# Antibody variants against a Micromonosporaceae acyl carrier protein

The antibody Fv covered a largely helical surface of an acyl carrier protein from Micromonosporaceae, where charged side chains lay among exposed hydrophobic ones, and extended onto an adjoining loop. All structures and binding outcomes described here were computed predictions, not measurements.

Target sequence: MPQETSAARLRALAAEVFEVQPEEVTDRASFYEDLGVDSLQKVELVVRIERQLGVKLTDDEAAGMRDIGDAFAVLRSRGLSVGP

Starting Fv: VH: QVQLVESGGGVVRPGRSLRLSCAASGFTFSSYDMNWVRQAPGKGLEWVAYINHNSEFKYYRDSVKGRFTISRDDSKNTLYLQMNSLRTEDTAVYYCARESPIRFFGVNLADVMDVWGLGTTVTVSS VL: DIVMTQSPLSLSVTPGEPASISCRSSQSLLYVFGINFLDWYLQKPGHSPQLLIYLASNRASGVPDRFSGSGSGTEYTLKISRVEAEDVGVYYCMQNWIIRLTFGQGTKLEIK

This is the structural model for those sequences.
Amino acid sequence: MPQETSAARLRALAAEVFEVQPEEVTDRASFYEDLGVDSLQKVELVVRIERQLGVKLTDDEAAGMRDIGDAFAVLRSRGLSVGP
Amino acid sequence: QVQLVESGGGVVRPGRSLRLSCAASGFTFSSYDMNWVRQAPGKGLEWVAYINHNSEFKYYRDSVKGRFTISRDDSKNTLYLQMNSLRTEDTAVYYCARESPIRFFGVNLADVMDVWGLGTTVTVSS
Amino acid sequence: DIVMTQSPLSLSVTPGEPASISCRSSQSLLYVFGINFLDWYLQKPGHSPQLLIYLASNRASGVPDRFSGSGSGTEYTLKISRVEAEDVGVYYCMQNWIIRLTFGQGTKLEIK
């Protein structure tokens, strides 16, 4: 069964993995350029999203995820409920 | 010594409430995610609930969602499970378990339940 | 949810002989870096569960060399090269991929 999540929970998760404040994880803050995230930290975020929601992202979906807004879009395209 | 000790189990009638506690010692409790796992008499292990280290994420098995609440008090090194609207099928030994991170190339990709408590028995009968 | 299926559910072994327990998952547990998210637990009679093998093939601290885990994807095996009396109990596999953890049914190991 698909799980539900929220934008606030996903921001909190990203902030935890990236070791930044949740307020810094705005929809268009680039992981690499704005948040200073490296590729291994991005892999950790993707794995945590997959584990918490019980989904497996394609390589293209994971590679194309440049900010948290992209994460919301990918999850919604999969039919998952991403609330506020 | 790293140790988890559950308490708060007992015999109650259906519809009542119980609160389980899991006292942690010998490690920095606030750094670890925690689970509750239960085992009905003569049955296998069944995951119940999860809470991350800072209480931002809580997950429940479907059969207890809305009735059980996992929480933690890091100042007391204690994990809790508030069980409301208890049913006979909730009868089990309840274990708490610590998740320890496994790191790969400096990132945490996996966790393992490496430390388990002794269990506390909950019996729900009419 | 990921369904975990163990076989056999019961096993009776002569001391000193090998034992093998299979675990099948309803979906692949193989993910990034070649990690298989499958753990094994032993619950000895009257005791709480103890971690035996993590991530398919790594022995937990204090676990004897006679225990080994293997497998990948949807098929996993726990082997005991020479069963001893202290190995009696119920063995569980568990998927550790999604947070909603699920266990196999358990395999009871007894001594003949």
């Amino acid at each position: 069964m698909p799980q539900e999540t929220s934008a606030a929970r996903l921001r909190a998760l990203a902030a935890e993995v990236f070791e930044v404040q949740p307020e810094e994880v705005t929809d268009r803050a680039s992981f690499y350029e704005d948040l200073g995230v490296d590729s291994l930290q991005k892999v950790e975020l993707v794995v945590r999203i997959e584990r918490q929601l019980g989904v497996k992202l394609t390589d293209d979906e994971a590679a194309g995820m440049r900010d948290i807004g992209d994460a919301f879009a990918v999850l919604r395209s999969r039919g998952l409920s991403v609330g506020p | 010594q790293v140790q988890l000790v559950e308490s708060g189990g007992g015999v109650v009638r259906p519809g009542r409430s119980l609160r389980l506690s899991c006292a942690a010692s010998g490690f920095t409790f606030s750094s670890y995610d925690m689970n509750w796992v239960r085992q009905a008499p003569g049955k296998g292990l069944e995951w119940v609930a999860y809470i991350n280290h800072n209480s931002e994420f809580k997950y429940y098995r479907d059969s207890v969602k809305g009735r059980f609440t996992i929480s933690r008090d890091d100042s007391k090194n204690t994990l809790y499970l508030q069980m409301n609207s208890l049913r006979t099928e909730d009868t089990a030994v309840y274990y708490c378990a610590r998740e320890s991170p496994i790191r790969f190339f400096g990132v945490n990709l996996a966790d393992v339940m490496d430390v388990w408590g002794l269990g506390t028995t909950v019996t729900v009968s009419s | 949810d990921i369904v975990m299926t163990q076989s056999p559910l019961s096993l009776s072994v002569t001391p000193g002989e090998p034992a093998s327990i299979s675990c099948r998952s309803s979906q692949s547990l193989l993910y990034v870096f070649g990690i298989n998210f499958l753990d094994w637990y032993l619950q000895k009679p009257g005791h709480s569960p103890q971690l035996l093998i993590y991530l398919a093939s790594n022995r937990a601290s204090g676990v004897p060399d006679r225990f080994s885990g293997s497998g990948s994807g949807t098929e996993y095996t726990l082997k005991i090269s020479r069963v001893e009396a202290e190995d009696v109990g119920v063995y569980y596999c568990m998927q550790n991929w999604i947070i909603r953890l699920t266990f196999g049914q358990g395999t009871k190991l007894e001594i003949k």

Numbering is sequential along each chain, and antibody residues are marked VH or VL. At the start, CDR-H2 lay against target R9, L13, E16 and Q52. CDR-H3 and CDR-L1 met the target helix around L40 and V43, and CDR-L3 gathered around target R51. Each mutant was compared with the baseline, the best design up to that point.

## VL Y31->P

This CDR-L1 mutation was predicted to diminish binding sharply. The tyrosine had rested against target K56, whereas the proline mutant could not be placed reliably on the target. Proline has little reach and restricts the backbone, so it may have both removed the contact and distorted the loop.

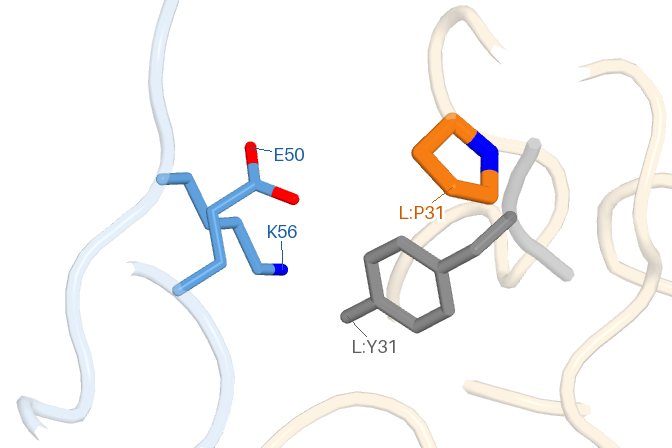
VL Y31->P near target E50 and K56, with the old side chain in gray, the new one in orange and target residues in blue. Throughout, dashed lines are the polar contacts of just the one model drawn; the discussion ignores those that don't recur across predictions.

## VL N96->W/W97->Q

Predicted binding was weaker with this CDR-L3 pair. VL N96 had hydrogen-bonded to target R51, while VL W97 had covered target V47, E50 and R51 and made a backbone hydrogen bond to that arginine. The mutant had no well-defined binding mode. A bulky ring replacing the small polar asparagine may have crowded the site, but the two mutations were not separated.

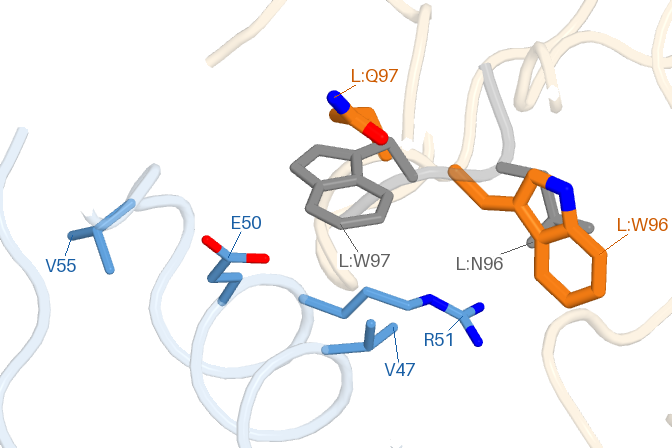
VL N96->W/W97->Q, overlaid on the earlier design's pose, with target V47, E50, R51 and V55.

## VH F57->L / VL W97->Y

Together, these mutations made predicted binding much weaker. VH F57 in CDR-H2 had lain against target R9 and L13, and VL W97 against target V47, E50 and R51. Both replacements were smaller, so reduced nonpolar contact was a plausible cause, although the modelled complex was too uncertain to show it.

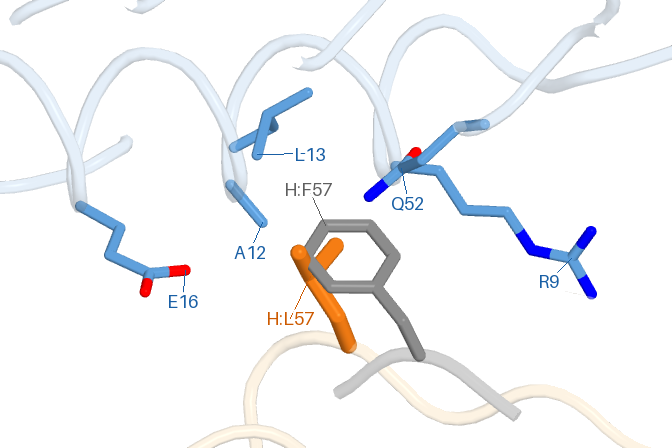
VH F57->L with target R9, A12, L13, E16 and Q52.

## VH N54->L/F57->R

This CDR-H2 pair was predicted to diminish binding greatly, and no dependable arrangement of the complex emerged. VH N54 had only grazed target E16, whereas VH F57 had contacted target R9 and L13. Arginine would bring a positive charge beside another arginine and a leucine, a likely mismatch, though the new VH leucine may also have contributed.

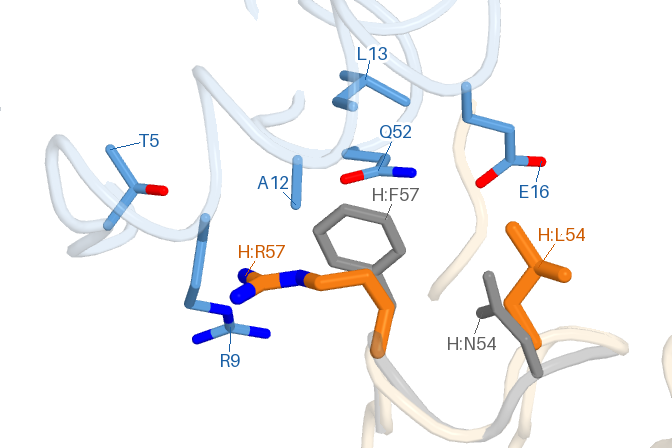
VH N54->L/F57->R, superimposed on the earlier design's pose, with target T5, R9, A12, L13, E16 and Q52.

## VL W97->M

Predicted binding was essentially unchanged, and the mutation was not kept. Methionine gave up the tryptophan's contacts with target V47 and E50 and only brushed R51. Meanwhile, VH E99 gained a salt bridge to target R51, and VL Y31 gained packing and a hydrogen bond with target E50. These gains may have offset the loss, suggesting that the large ring was dispensable.

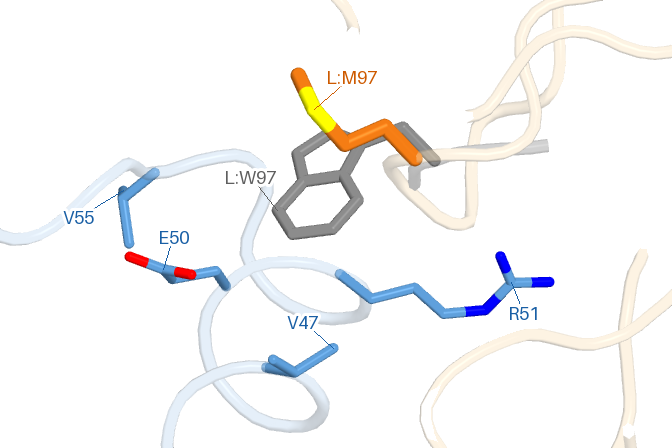
VL W97->M with target V47, E50, R51 and V55.

## VL L30->K/I98->Q

The double mutant had weaker predicted binding. VL L30 in CDR-L1 had made no consistent target contact, and VL I98 in CDR-L3 had sat against target G54. Polar replacements may have disturbed loop support or the fit against the glycine, but the mutant's placement was too uncertain to tell.

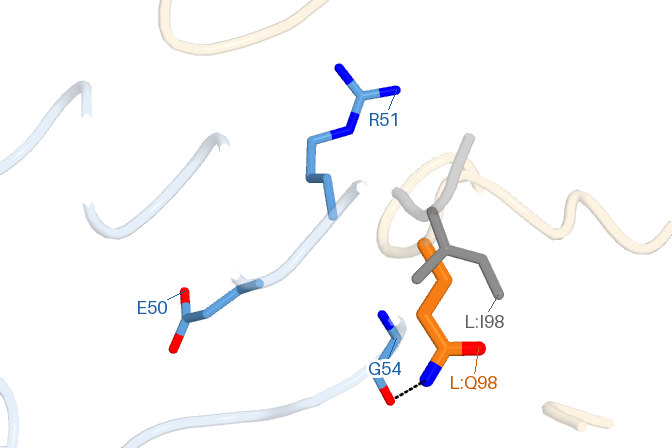
VL I98->Q with target E50, R51 and G54.

## VL Y31->R

Arginine at this CDR-L1 position was predicted to boost binding greatly, and the mutant became the baseline. Where tyrosine had leaned on target K56, arginine formed a salt bridge with target E50 and a hydrogen bond to the backbone of target L57. Its long, positively charged side chain apparently suited a site offering both a carboxylate and a backbone carbonyl.

Elsewhere, VH Y50 gained a hydrogen bond to target Q52, and VH E99 a salt bridge to target R51. VL W97 exchanged its packing against target V47 and E50 and its backbone hydrogen bond to R51 for a hydrogen bond to E50.

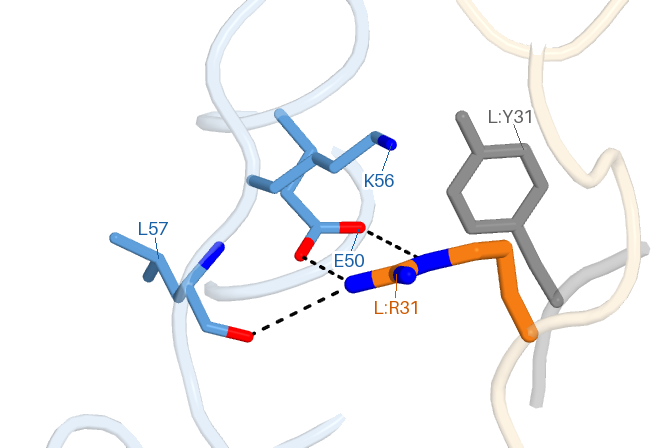
VL Y31->R with target E50, K56 and L57.

## VH N108->R

This CDR-H3 mutation left predicted binding about the same and was not adopted. Arginine preserved the backbone hydrogen bond to target E44 and added packing there, but it approached the positive charge of target R48. VH D111 also lost its salt bridge to target R51, so gains and losses may have cancelled.

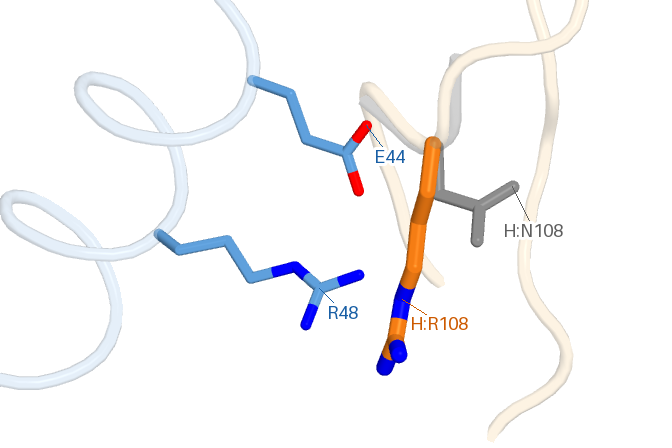
VH N108->R with target E44 and R48.

## VH E56->L

Predicted binding was stronger with leucine at this CDR-H2 position, and the mutation was carried forward. Both residues made the same backbone hydrogen bond to target R9, so the contacts did not explain the gain. Removing a negative charge may have helped, since the glutamate had been near target E16 in the starting design.

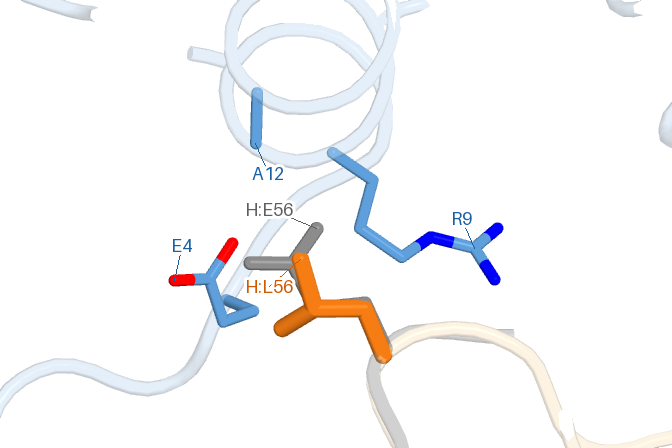
VH E56->L with target E4, R9 and A12.

## VH N108->R

On the baseline now carrying VH L56, this mutation again made little difference to predicted binding and was set aside. This time the backbone hydrogen bond to target E44 disappeared, and the arginine again lay near target R48. That neighboring positive charge may have limited any benefit from the nearby glutamate.

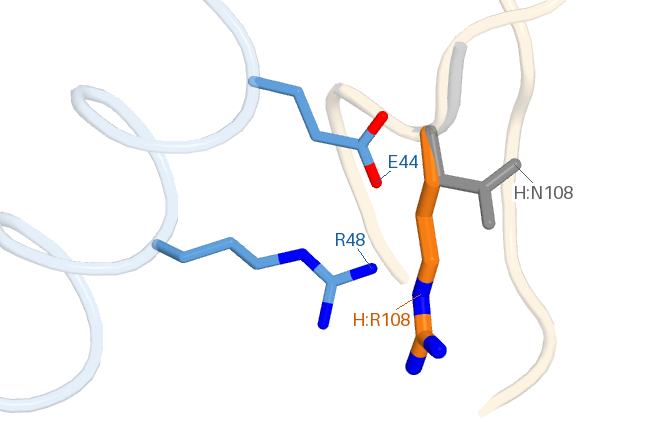
VH N108->R beside target E44 and R48.

## VL I99->Y

Tyrosine at this CDR-L3 position was predicted to diminish binding. It retained the isoleucine's packing and backbone-to-backbone hydrogen bond with target R51, and even added another hydrogen bond to that residue. The contacts therefore did not account for the decline, although the compact aliphatic side chain may simply have fitted better.

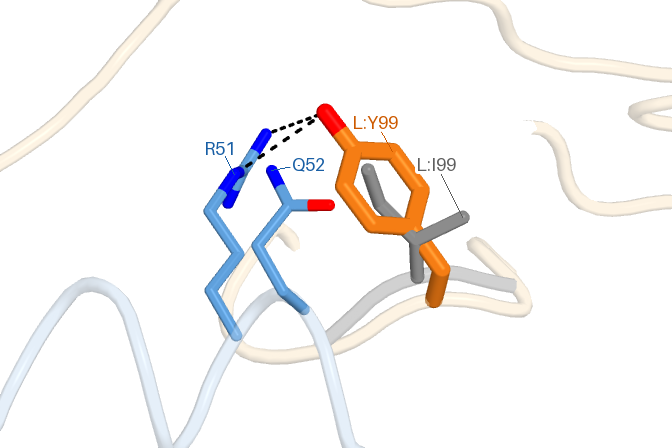
VL I99->Y with target R51 and Q52.

## VH F57->N / VL I99->Q

Predicted binding was far weaker for this pair. VH F57 had fitted against target R9, L13 and Q52, which asparagine scarcely reached. Neighboring hydrogen bonds also vanished, from VH Y50 and Y59 to target Q52 and from VH L56 to target R9. VL Q99 kept the isoleucine's contacts with target R51 and added a hydrogen bond. The losses thus pointed to the missing phenyl ring, though neither mutation was tested alone.

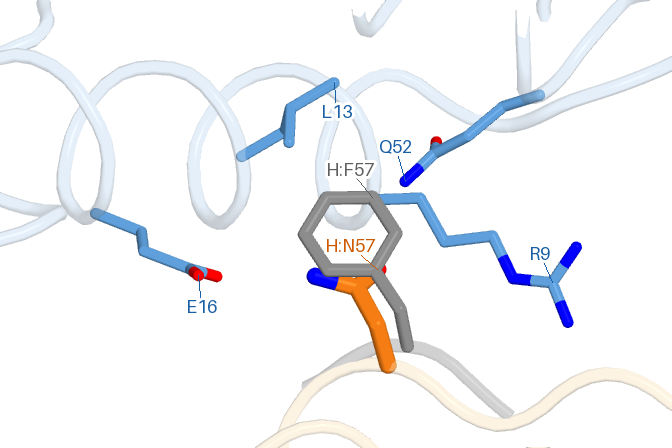
VH F57->N with target R9, L13, E16 and Q52, with the old binder overlaid on the new pose.

## VH K58->I / VL F37->Y

These mutations were jointly predicted to boost binding, and both entered the baseline. VH position 58 in CDR-H2 had no persistent target contact before or after, and either ring at VL position 37 in CDR-L1 only skimmed target V47. The contacts offered no explanation, and neither mutation could be credited individually.

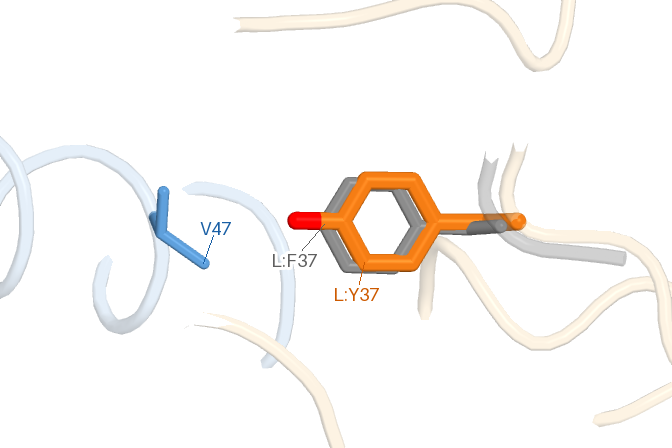
VL F37->Y with target V47.

## VH E99->D / VL W97->Q

Predicted binding held roughly steady, so the baseline was retained. The shorter aspartate in CDR-H3 preserved the salt bridge to target R51. Glutamine lost the tryptophan's hydrogen bond to target E50 and its contact with K56, and made only marginal contact with R51. VH D111 gained packing against target R51, while VL F33 lost contact with target V43. The tryptophan again appeared replaceable.

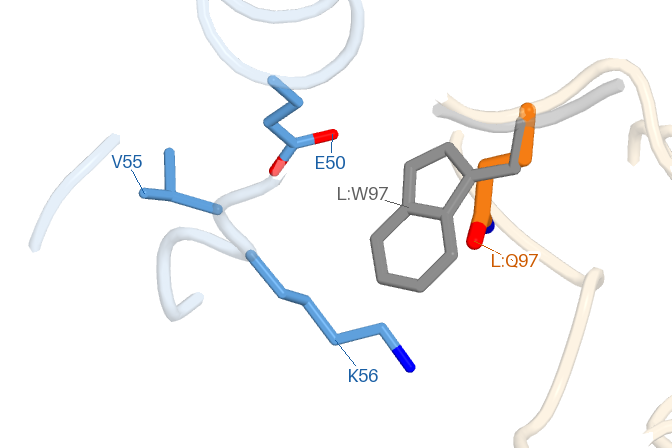
VL W97->Q with target E50, V55 and K56.

## VL R100->P

Proline in CDR-L3 was predicted to diminish binding severely. The arginine had only lightly touched target M1, and proline made no stable contact. Losses appeared farther away: the hydrogen bonds from VH Y50 to target Q52 and from VH L56 to target R9, and the contact of VL F33 with target V43. Proline may have reshaped the loop and shifted how the Fv sat.

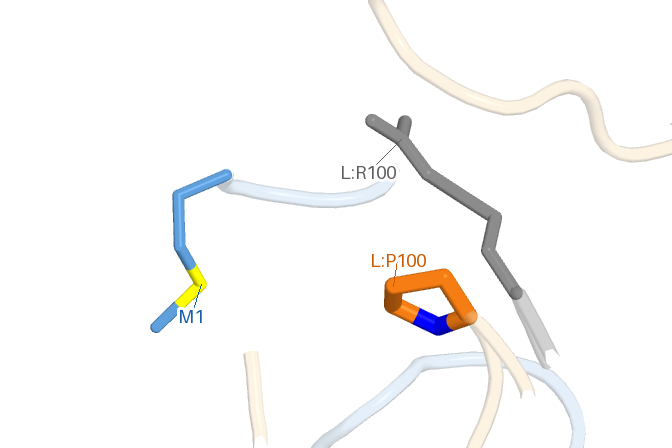
VL R100->P with target M1.

## VH E56->L/K58->I / VL Y31->R/F37->Y

The best design combined these four mutations. Its predicted binding was much stronger than that of the starting Fv, and its interface was modelled with confidence.

Best Fv: VH: QVQLVESGGGVVRPGRSLRLSCAASGFTFSSYDMNWVRQAPGKGLEWVAYINHNSLFIYYRDSVKGRFTISRDDSKNTLYLQMNSLRTEDTAVYYCARESPIRFFGVNLADVMDVWGLGTTVTVSS VL: DIVMTQSPLSLSVTPGEPASISCRSSQSLLRVFGINYLDWYLQKPGHSPQLLIYLASNRASGVPDRFSGSGSGTEYTLKISRVEAEDVGVYYCMQNWIIRLTFGQGTKLEIK

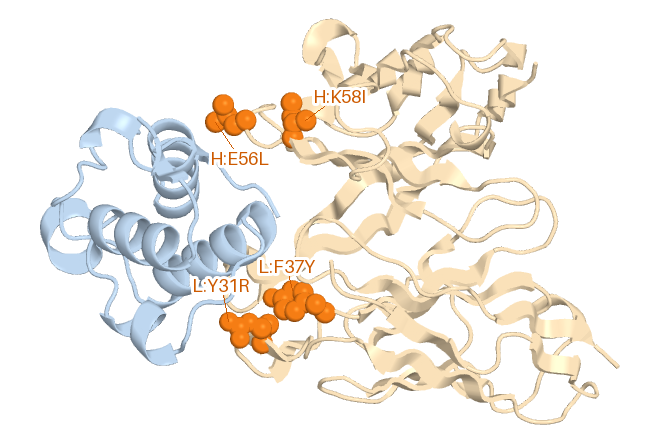
The whole complex, with the target in pale blue, the binder in pale orange and side chains that differ from the start as orange spheres.

The predictions favored a binder that surrounded target R51 with acidic side chains at VH 99 and 111 and hydrogen bonds from VL N96 and the backbone of VL I99. Beside this, they favored arginine at VL 31 to reach target E50 and the L57 backbone. Nonpolar contact came from an aromatic ring at VH 57 against target R9, L13 and Q52, and from VH V107, VH L109, VL V32 and VL F33 around target L40 and V43. VH Y50 and Y59 supplied hydrogen bonds to target Q52, and VH H53 to target E16.

Leucine was preferred to glutamate at VH 56, and VH I58 with VL Y37 was favored as a pair, while VL 97 and VH 108 tolerated some change. The predictions argued against proline at VL 31 or 100 and tyrosine at VL 99. On the evidence of paired mutations only, they also disfavored replacing VH F57, enlarging VL N96, and making VL L30 and I98 polar.